Variants of a minibinder against a bacterial globin

The target was a bacterial globin with the sequence: MNRQDLLETARALPAFSAAAAQEYADQRELLVASLNQIMLQRVDLDQLVGAGNHAMMQDNHHNHARFVESLLRHYDAEVLVDTVLWVFRAYRAHGFHLSYWPAQLNAWVTVLERQLSPPAFAAIYPLYHWFIVHIPAFVALTDASVDGA

The starting minibinder, of 74 residues, had the sequence: MTREERLEEVEKTLTKYVPLRDMAKSDVKYVDADIESGASGIFSKAELKAIYDFYKKAKKAVDEAEKAKKEILA

Computed backbone of the complex, before any changes:
């Protein structure tokens, strides 16, 4: 899957409801706190993020939530794709293991389902499902060993 | 475009790019700290370029939009 194919999948995401976007925004700091708690309790966390990277991981959780909040307000498929590819490059460069992403994103789904209303979770879940199912594409497109340059 | 339409486009740009500028700035701080501590060898030249170029692009988009907003509202 190339970048253009990935972009077409992002363009196919359903429209997000304004009510769901507002609930996510209102809950953002509590959602981040819950995600931090889940991830920091993992016994394998140092294997996922690298020793010394716990603060960077927590900053990633804040940044992720701010980014998703902005997308829910003003969706832009190109911004979504380019930002995700940049994030995967940047965190791989800092020594985050590739299995960090399914661990973190599944934890996000758990937190969102638990803490958002059912209608808000249903409206937002397609974005998180899109993140999760395309992890292999994000990894392939950001593999520095195949980047010309 | 009307003044209102121009302002709306600027606000959409800020909504999209301010969080990206802030995310990229945060990562640049971590990279700079690692380089200052002598850990620069963990980054390839291509990785450094990608990290700094993304920040530069996002910052430029924000700076231009903020300037345009100021001029529209003047």
């Amino acid at each position: 899957m190339n970048r253009q194919d990935l972009l077409e999948t992002a363009r196919a995401l359903p429209a997000f409801s304004a009510a769901a976007a507002q609930e996510y925004a209102d809950q953002r700091e509590l959602l981040v706190a819950s995600l931090n708690q889940i991830m920091l309790q993992r016994v394998d966390l140092d294997q996922l993020v690298g020793a010394g990277n716990h603060a960077m991981m927590q900053d990633n959780h804040h940044n992720h939530a701010r980014f998703v909040e902005s997308l829910l307000r003003h969706y832009d498929a190109e911004v979504l794709v380019d930002t995700v590819l940049w994030v995967f490059r940047a965190y791989r460069a800092h020594g985050f293991h590739l299995s960090y992403w399914p661990a973190q994103l599944n934890a996000w789904v758990t937190v969102l389902e638990r803490q958002l209303s059912p209608p808000a979770f249903a409206a937002i879940y397609p974005l998180y499902h899109w993140f999760i199912v395309h992890i292999p594409a994000f990894v392939a497109l950001t593999d520095a060993s195949v980047d010309g340059a | 475009m009307t003044r209102e339409e121009r302002l709306e486009e600027v606000e959409k740009t800020l909504t999209k790019y301010v969080p990206l500028r802030d995310m990229a700035k945060s990562d640049v701080k971590y990279v700079d700290a690692d380089i200052e501590s002598g850990a620069s060898g963990i980054f390839s030249k291509a990785e450094l370029k990608a990290i700094y170029d993304f920040y530069k692009k996002a910052k430029k988009a924000v700076d231009e939009a903020e300037k345009a907003k100021k001029e529209i509202l003047a």

All structures and effects on binding described here were computed from predictions of the interface, and none was measured.

The starting binder served as the initial reference. The first design mutated its aspartate 27 to isoleucine, replacing a helix 1 residue that lay against target Trp86 and hydrogen-bonded to target His94. Predicted affinity was far lower. The binder could not be placed reliably, so it was unclear whether the lost bond or the shape of isoleucine was responsible.

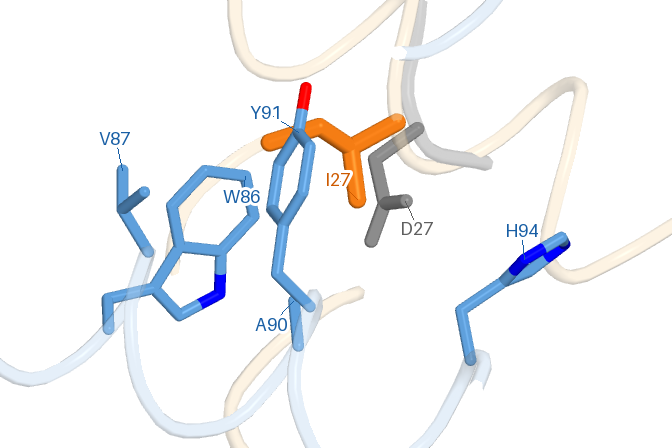
Binder aspartate 27 (gray) to isoleucine (orange), with target Trp86, Tyr91 and His94 in blue. Dashes in these pictures mark polar contacts in a single prediction; the text counts only contacts that most of the models share.

The next design combined lysine 16 to arginine, tyrosine 30 to tryptophan and isoleucine 51 to methionine. Lys16 had formed a salt bridge with target Asp76, Tyr30 had touched target Met56 and hydrogen-bonded to target Asp59, and Ile51 had grazed target Trp86 and Ala90. The combination underperformed in silico. It gave no dependable structure, and no single mutation could be blamed.

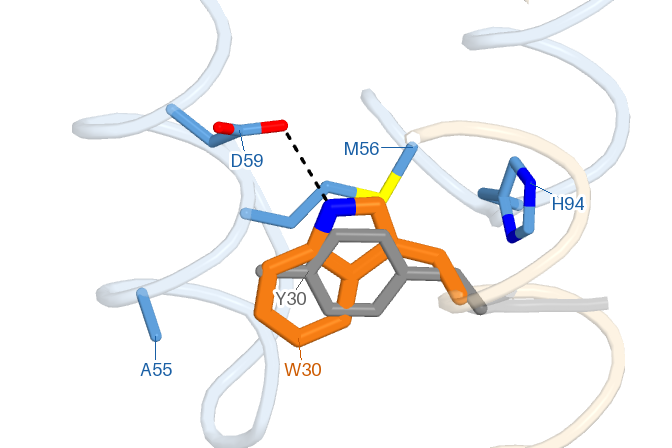
Binder tyrosine 30 to tryptophan, with target Met56, Asp59 and His94.

In helix 2, phenylalanine 54 to threonine replaced a ring resting on target Thr83 and Trp86. The modelled interaction became weaker. Thr54 reached only Trp86, and binder Leu20 lost contact with target Phe67 and Thr83. Although polar contacts appeared elsewhere, the small side chain probably left this largely hydrophobic patch underfilled.

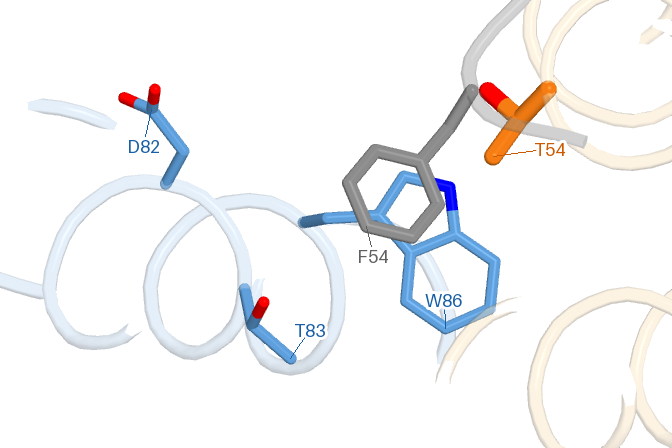
Binder phenylalanine 54 to threonine, with target Asp82, Thr83 and Trp86.

Lysine 12 to glutamine, methionine 23 to isoleucine and tyrosine 30 to glutamine were tested together. On the target, Lys12 had contacted His74, Met23 had lain among Asn63, Phe67, Thr83 and Trp86, and Tyr30 had engaged Met56 and Asp59. This design was expected to be a much weaker binder, and it yielded no trustworthy complex to show why.

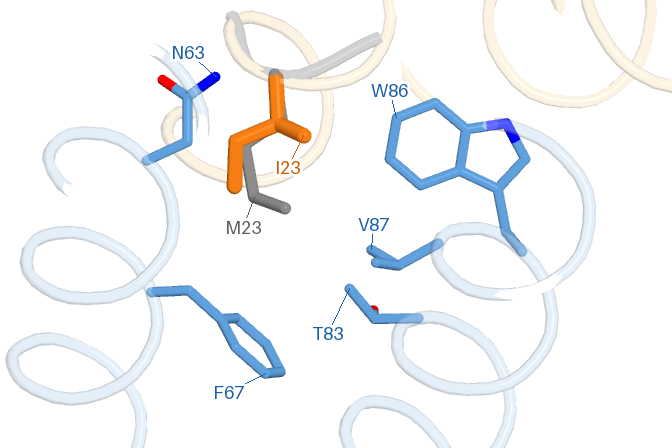
Binder methionine 23 to isoleucine, overlaid on the reference pose, with target Asn63, Phe67 and Trp86.

Glutamate 47 to aspartate shortened a helix 2 side chain that had only brushed target Ala93. The design outperformed the reference in silico and took its place. Asp47 sat against Ala93 and formed a salt bridge with target Arg89. That pairing apparently outweighed both the nearby like charge of target Asp147 and a lost contact between binder Leu20 and target Thr83.

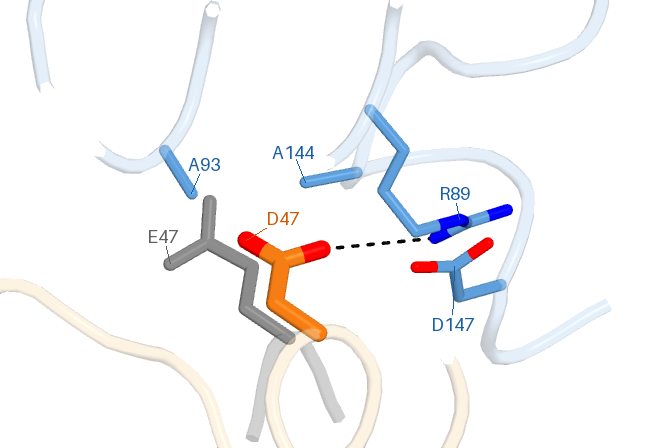
Binder glutamate 47 to aspartate, with target Arg89, Ala93 and Asp147.

On this background came methionine 23 to phenylalanine, phenylalanine 43 to isoleucine and aspartate 47 to histidine. Met23 had touched target Asn63, Phe67 and Trp86, the loop residue Phe43 had covered target Ala93 and His94, and Asp47 had paired with target Arg89. The mutations were predicted to diminish binding sharply. The bound arrangement was uncertain, and their effects could not be separated.

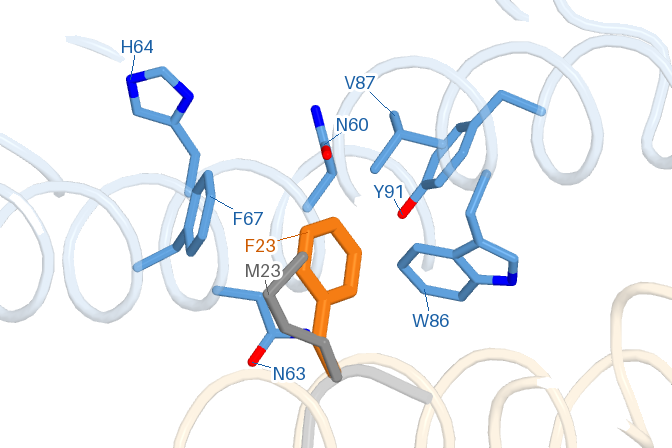
Binder methionine 23 to phenylalanine, with target Asn63, Phe67 and Trp86.

Methionine 23 to arginine was a single mutation at the same site, among target Asn63, Phe67 and Trp86. Predicted affinity was much lower. No reliable placement emerged, but a long, charged side chain would plausibly be hard to bury between aromatic rings that suited flexible, nonpolar methionine.

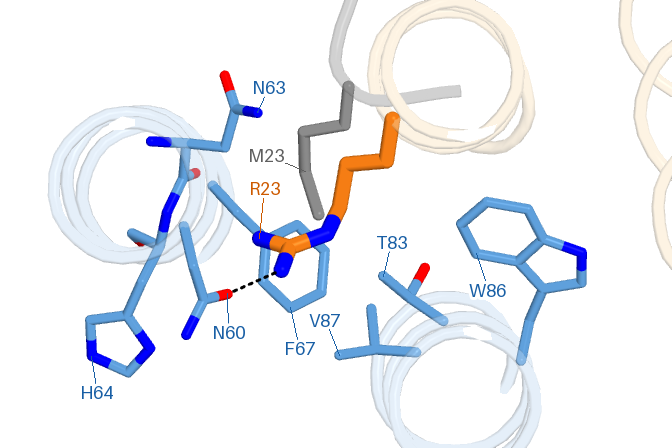
Binder methionine 23 to arginine, with target Asn63, Phe67, Thr83 and Trp86.

Aspartate 27 to valine again replaced the residue that met target Trp86 and hydrogen-bonded to target His94. The modelled interaction became far stronger, and this design became the reference. Val27 nestled against target Met56, Trp86 and Tyr91. Binder Leu20 and Met23 regained target Thr83, and binder Ser26 hydrogen-bonded to target Asn63. The site seemed to favor a compact nonpolar group. Isoleucine may have been just too large, although it had been tested before Asp47 was introduced.

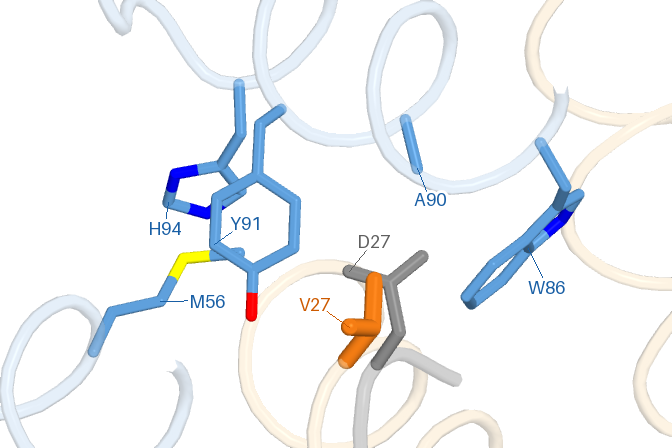
Binder aspartate 27 to valine, with target Met56, Trp86 and Tyr91.

Aspartate 22 to tryptophan altered the binder's salt-bridge partner for target Arg66. The design was expected to be a weaker binder. Trp22 still lay against Arg66, and binder Met23 gained contact with target Val87, but this packing probably did not repay the loss of the charge pair.

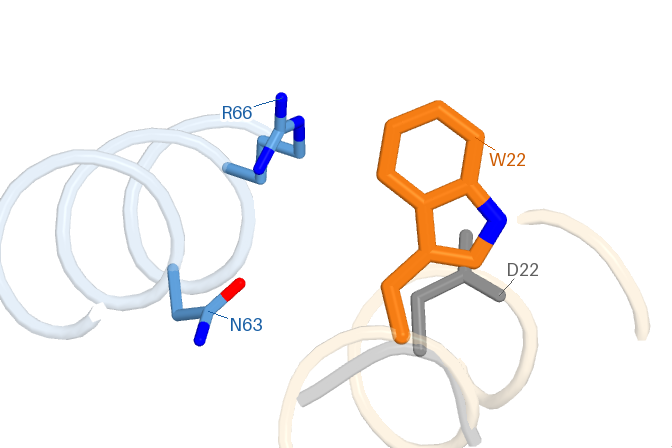
Binder aspartate 22 to tryptophan, with target Asn63 and Arg66.

Threonine 15 to isoleucine changed a helix 1 residue adjoining target Ser70 and His74. Predicted affinity was essentially unchanged, and the reference was retained. Ile15 kept both contacts and added target Arg73, suggesting that extra nonpolar surface brought little among these polar neighbors.

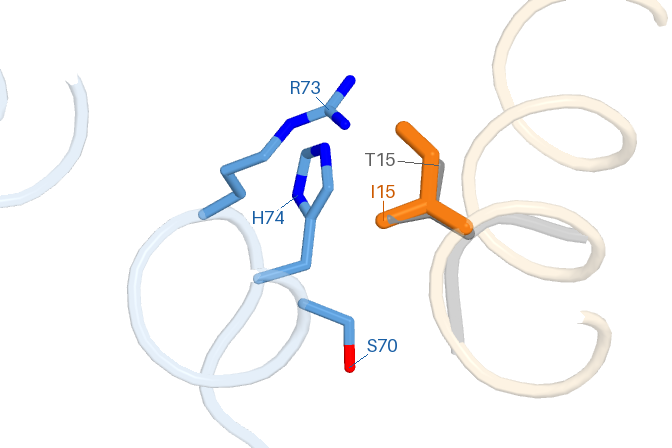
Binder threonine 15 to isoleucine, with target Ser70, Arg73 and His74.

Another design joined leucine 20 to histidine, tyrosine 30 to isoleucine and phenylalanine 54 to glutamate. On the target, Leu20 had contacted Phe67 and Thr83, Tyr30 had spanned Ala55, Met56, Asp59 and His94, and Phe54 had rested on Thr83 and Trp86. It underperformed severely in silico. Its binding geometry was unresolved, though polar groups at two hydrophobic positions and the loss of the tyrosine's bond to Asp59 could all have contributed.

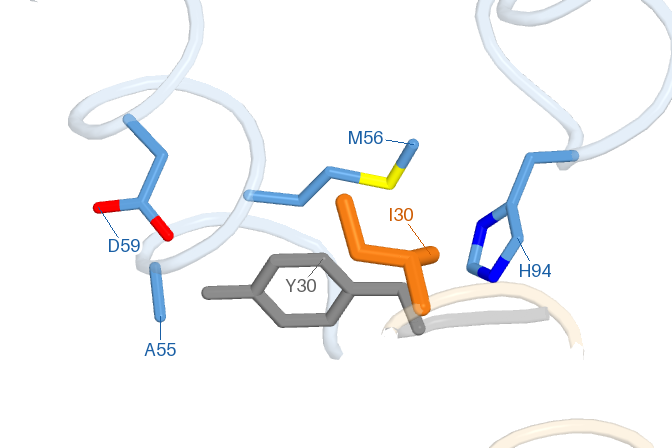
Binder tyrosine 30 to isoleucine, overlaid on the reference pose, with target Ala55, Met56, Asp59 and His94.

Leucine 20 to valine was then combined with aspartate 34 to serine and alanine 61 to isoleucine. Leu20 had touched target Phe67 and Thr83, Asp34 had hydrogen-bonded to target His94, and Ala61 had made no consistent target contact. The set was predicted to boost binding, and all three mutations entered the reference. Val20 kept only Phe67, Ser34 preserved the hydrogen bond, and Ile61 still lacked a steady partner. Binder Tyr17 now reached target Val79 and binder Tyr30 bonded to the backbone of target Ala55, while binder Met23 lost target Trp86. Helix 1 may have settled differently, but no one mutation could be credited.

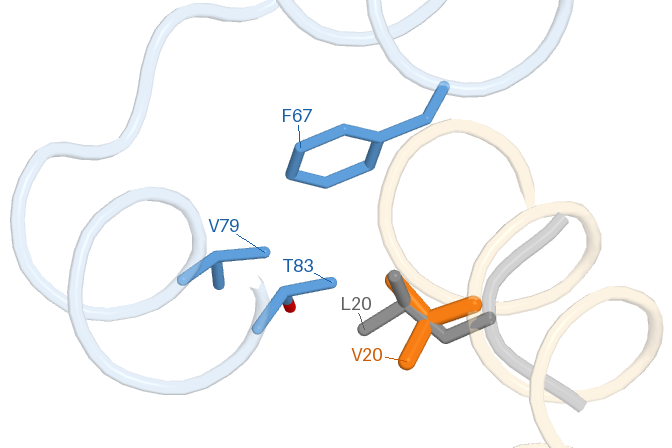
Binder leucine 20 to valine, with target Phe67, Val79 and Thr83.

The following design carried alanine 24 to valine, serine 34 to tyrosine and alanine 46 to histidine. Ala24 had abutted target Trp86, Ser34 had bonded to target His94, and Ala46 had shared a backbone hydrogen bond with target Arg89. The modelled interaction became much weaker. Val24 still met Trp86, Tyr34 leaned on His94 without the bond, and His46 bonded to target Asp147 instead. Hydrogen bonds from binder Tyr30 to target Ala55 and from binder Ala50 to target Trp86 also disappeared, so the added bulk may have disturbed a close fit.

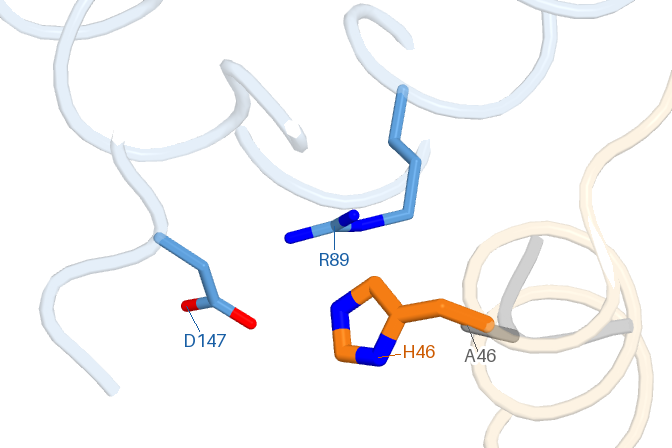
Binder alanine 46 to histidine, with target Arg89 and Asp147.

Valine 27 to glutamate changed a residue that now contacted target Trp86 and Tyr91. Predicted affinity was lower. Glu27 touched target Trp86 and Ala90 and hydrogen-bonded to target His94, while binder Tyr30 and Ser34 lost their bonds to that histidine. The carboxylate may have competed with them, at a site apparently better suited to a small nonpolar residue.

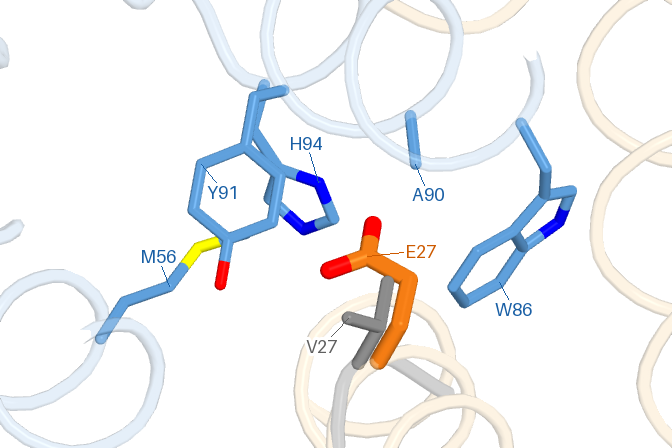
Binder valine 27 to glutamate, with target Trp86, Ala90, Tyr91 and His94.

Lysine 12 to tyrosine, valine 20 to asparagine and aspartate 22 to alanine replaced the partners of target His74, Phe67 and Arg66, respectively. Together they were predicted to diminish binding greatly. No credible complex was obtained, but losing the salt bridge and placing an amide beside Phe67 were both plausible costs.

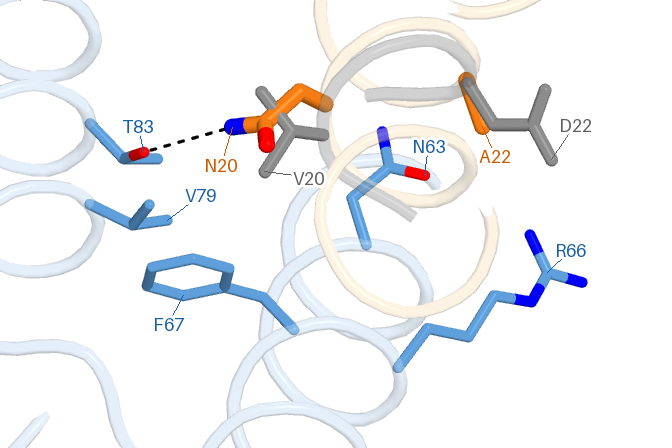
Binder valine 20 to asparagine and aspartate 22 to alanine, with target Arg66 and Phe67.

Aspartate 47 to leucine exchanged the residue that paired with target Arg89 and touched target Ala93. This design underperformed the reference in silico. Leu47 contacted both but could not form the salt bridge, and the backbone hydrogen bonds linking binder Ala46 and Ala50 to the target were lost. The charge pair therefore seemed to help seat this part of helix 2.

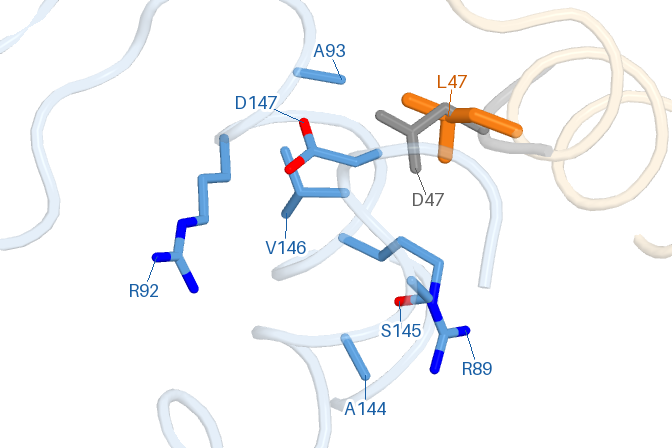
Binder aspartate 47 to leucine, with target Arg89, Ala93 and Asp147.

In the binder's loop, isoleucine 42 to leucine altered a residue in glancing contact with target Ala93. The modelled interaction stayed about the same, and the mutation was not kept. Leu42 was equally peripheral, which probably explained the indifference.

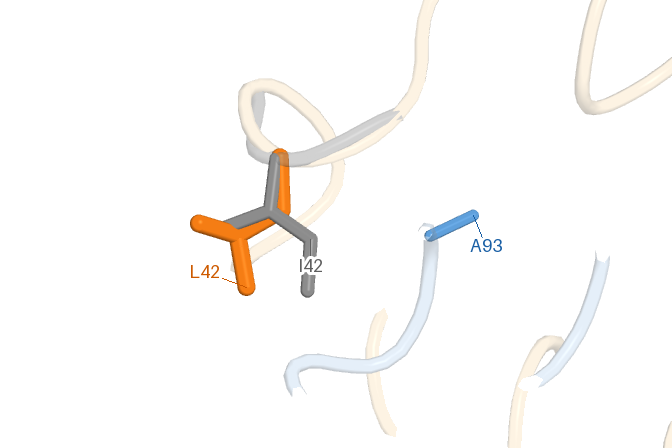
Binder isoleucine 42 to leucine, with target Ala93.

Tyrosine 17 to valine, proline 19 to isoleucine and phenylalanine 54 to leucine were made together. On the target, Tyr17 had touched Val79, Pro19 had met Arg66 and Ser70, and Phe54 had covered Thr83 and Trp86. The result was expected to be a far weaker binder. Val17 made no lasting contact, Ile19 lay against target Arg66 and Phe67, Leu54 kept only Trp86, and binder Val20 lost Phe67. Poorer hydrophobic packing was a likely cause, though it could not be traced to one mutation.

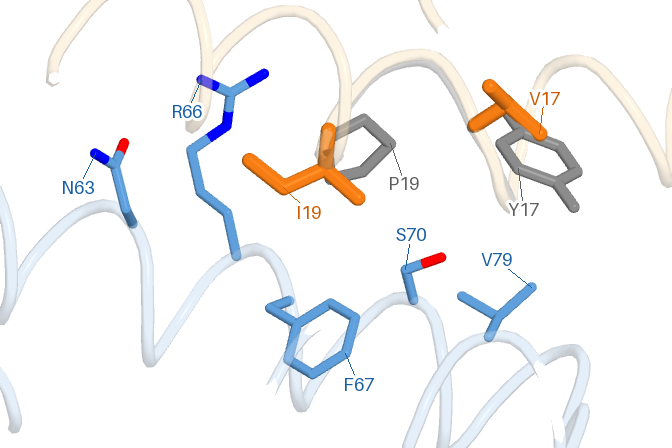
Binder proline 19 to isoleucine and tyrosine 17 to valine, with target Arg66, Phe67, Ser70 and Val79.

The best design overall carried leucine 20 to valine, aspartate 27 to valine, aspartate 34 to serine, glutamate 47 to aspartate and alanine 61 to isoleucine. Its predicted affinity was far higher than that of the starting binder, and its interface was modelled with confidence.

Its sequence was: MTREERLEEVEKTLTKYVPVRDMAKSVVKYVDASIESGASGIFSKADLKAIYDFYKKAKKIVDEAEKAKKEILA

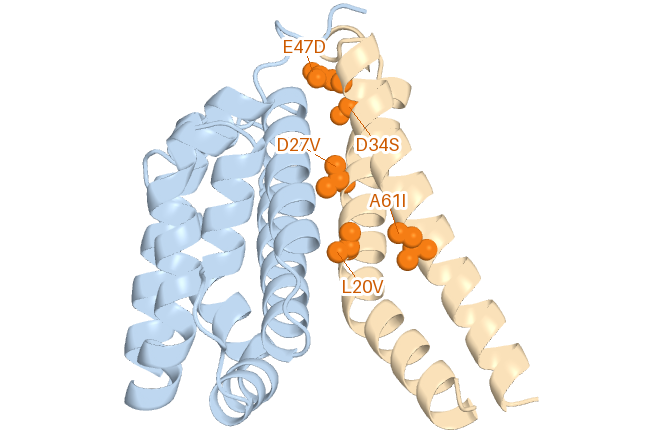
The whole final complex, with the target in pale blue, the binder in pale orange and side chains that differ from the start as orange spheres.

Taken together, the predictions favored closely sized nonpolar side chains over the target's Phe67, Thr83, Trp86 and Tyr91. On the binder, this meant valine at 27, methionine at 23 and phenylalanine at 54, with valine or leucine accommodated at 20. Around that core they favored aspartates at binder positions 22 and 47, paired with target Arg66 and Arg89. The best design also used Tyr30 against target Met56 and Asp59, Ser34 and Phe43 against target His94, and Lys16 against target Asp76, although none of these positions was tested alone. Binder positions 15 and 42 tolerated the replacements tried. The predictions disfavored arginine at 23, an acid or the larger isoleucine at 27, a small polar residue at 54, and the exchange of either aspartate's salt bridge for hydrophobic contact.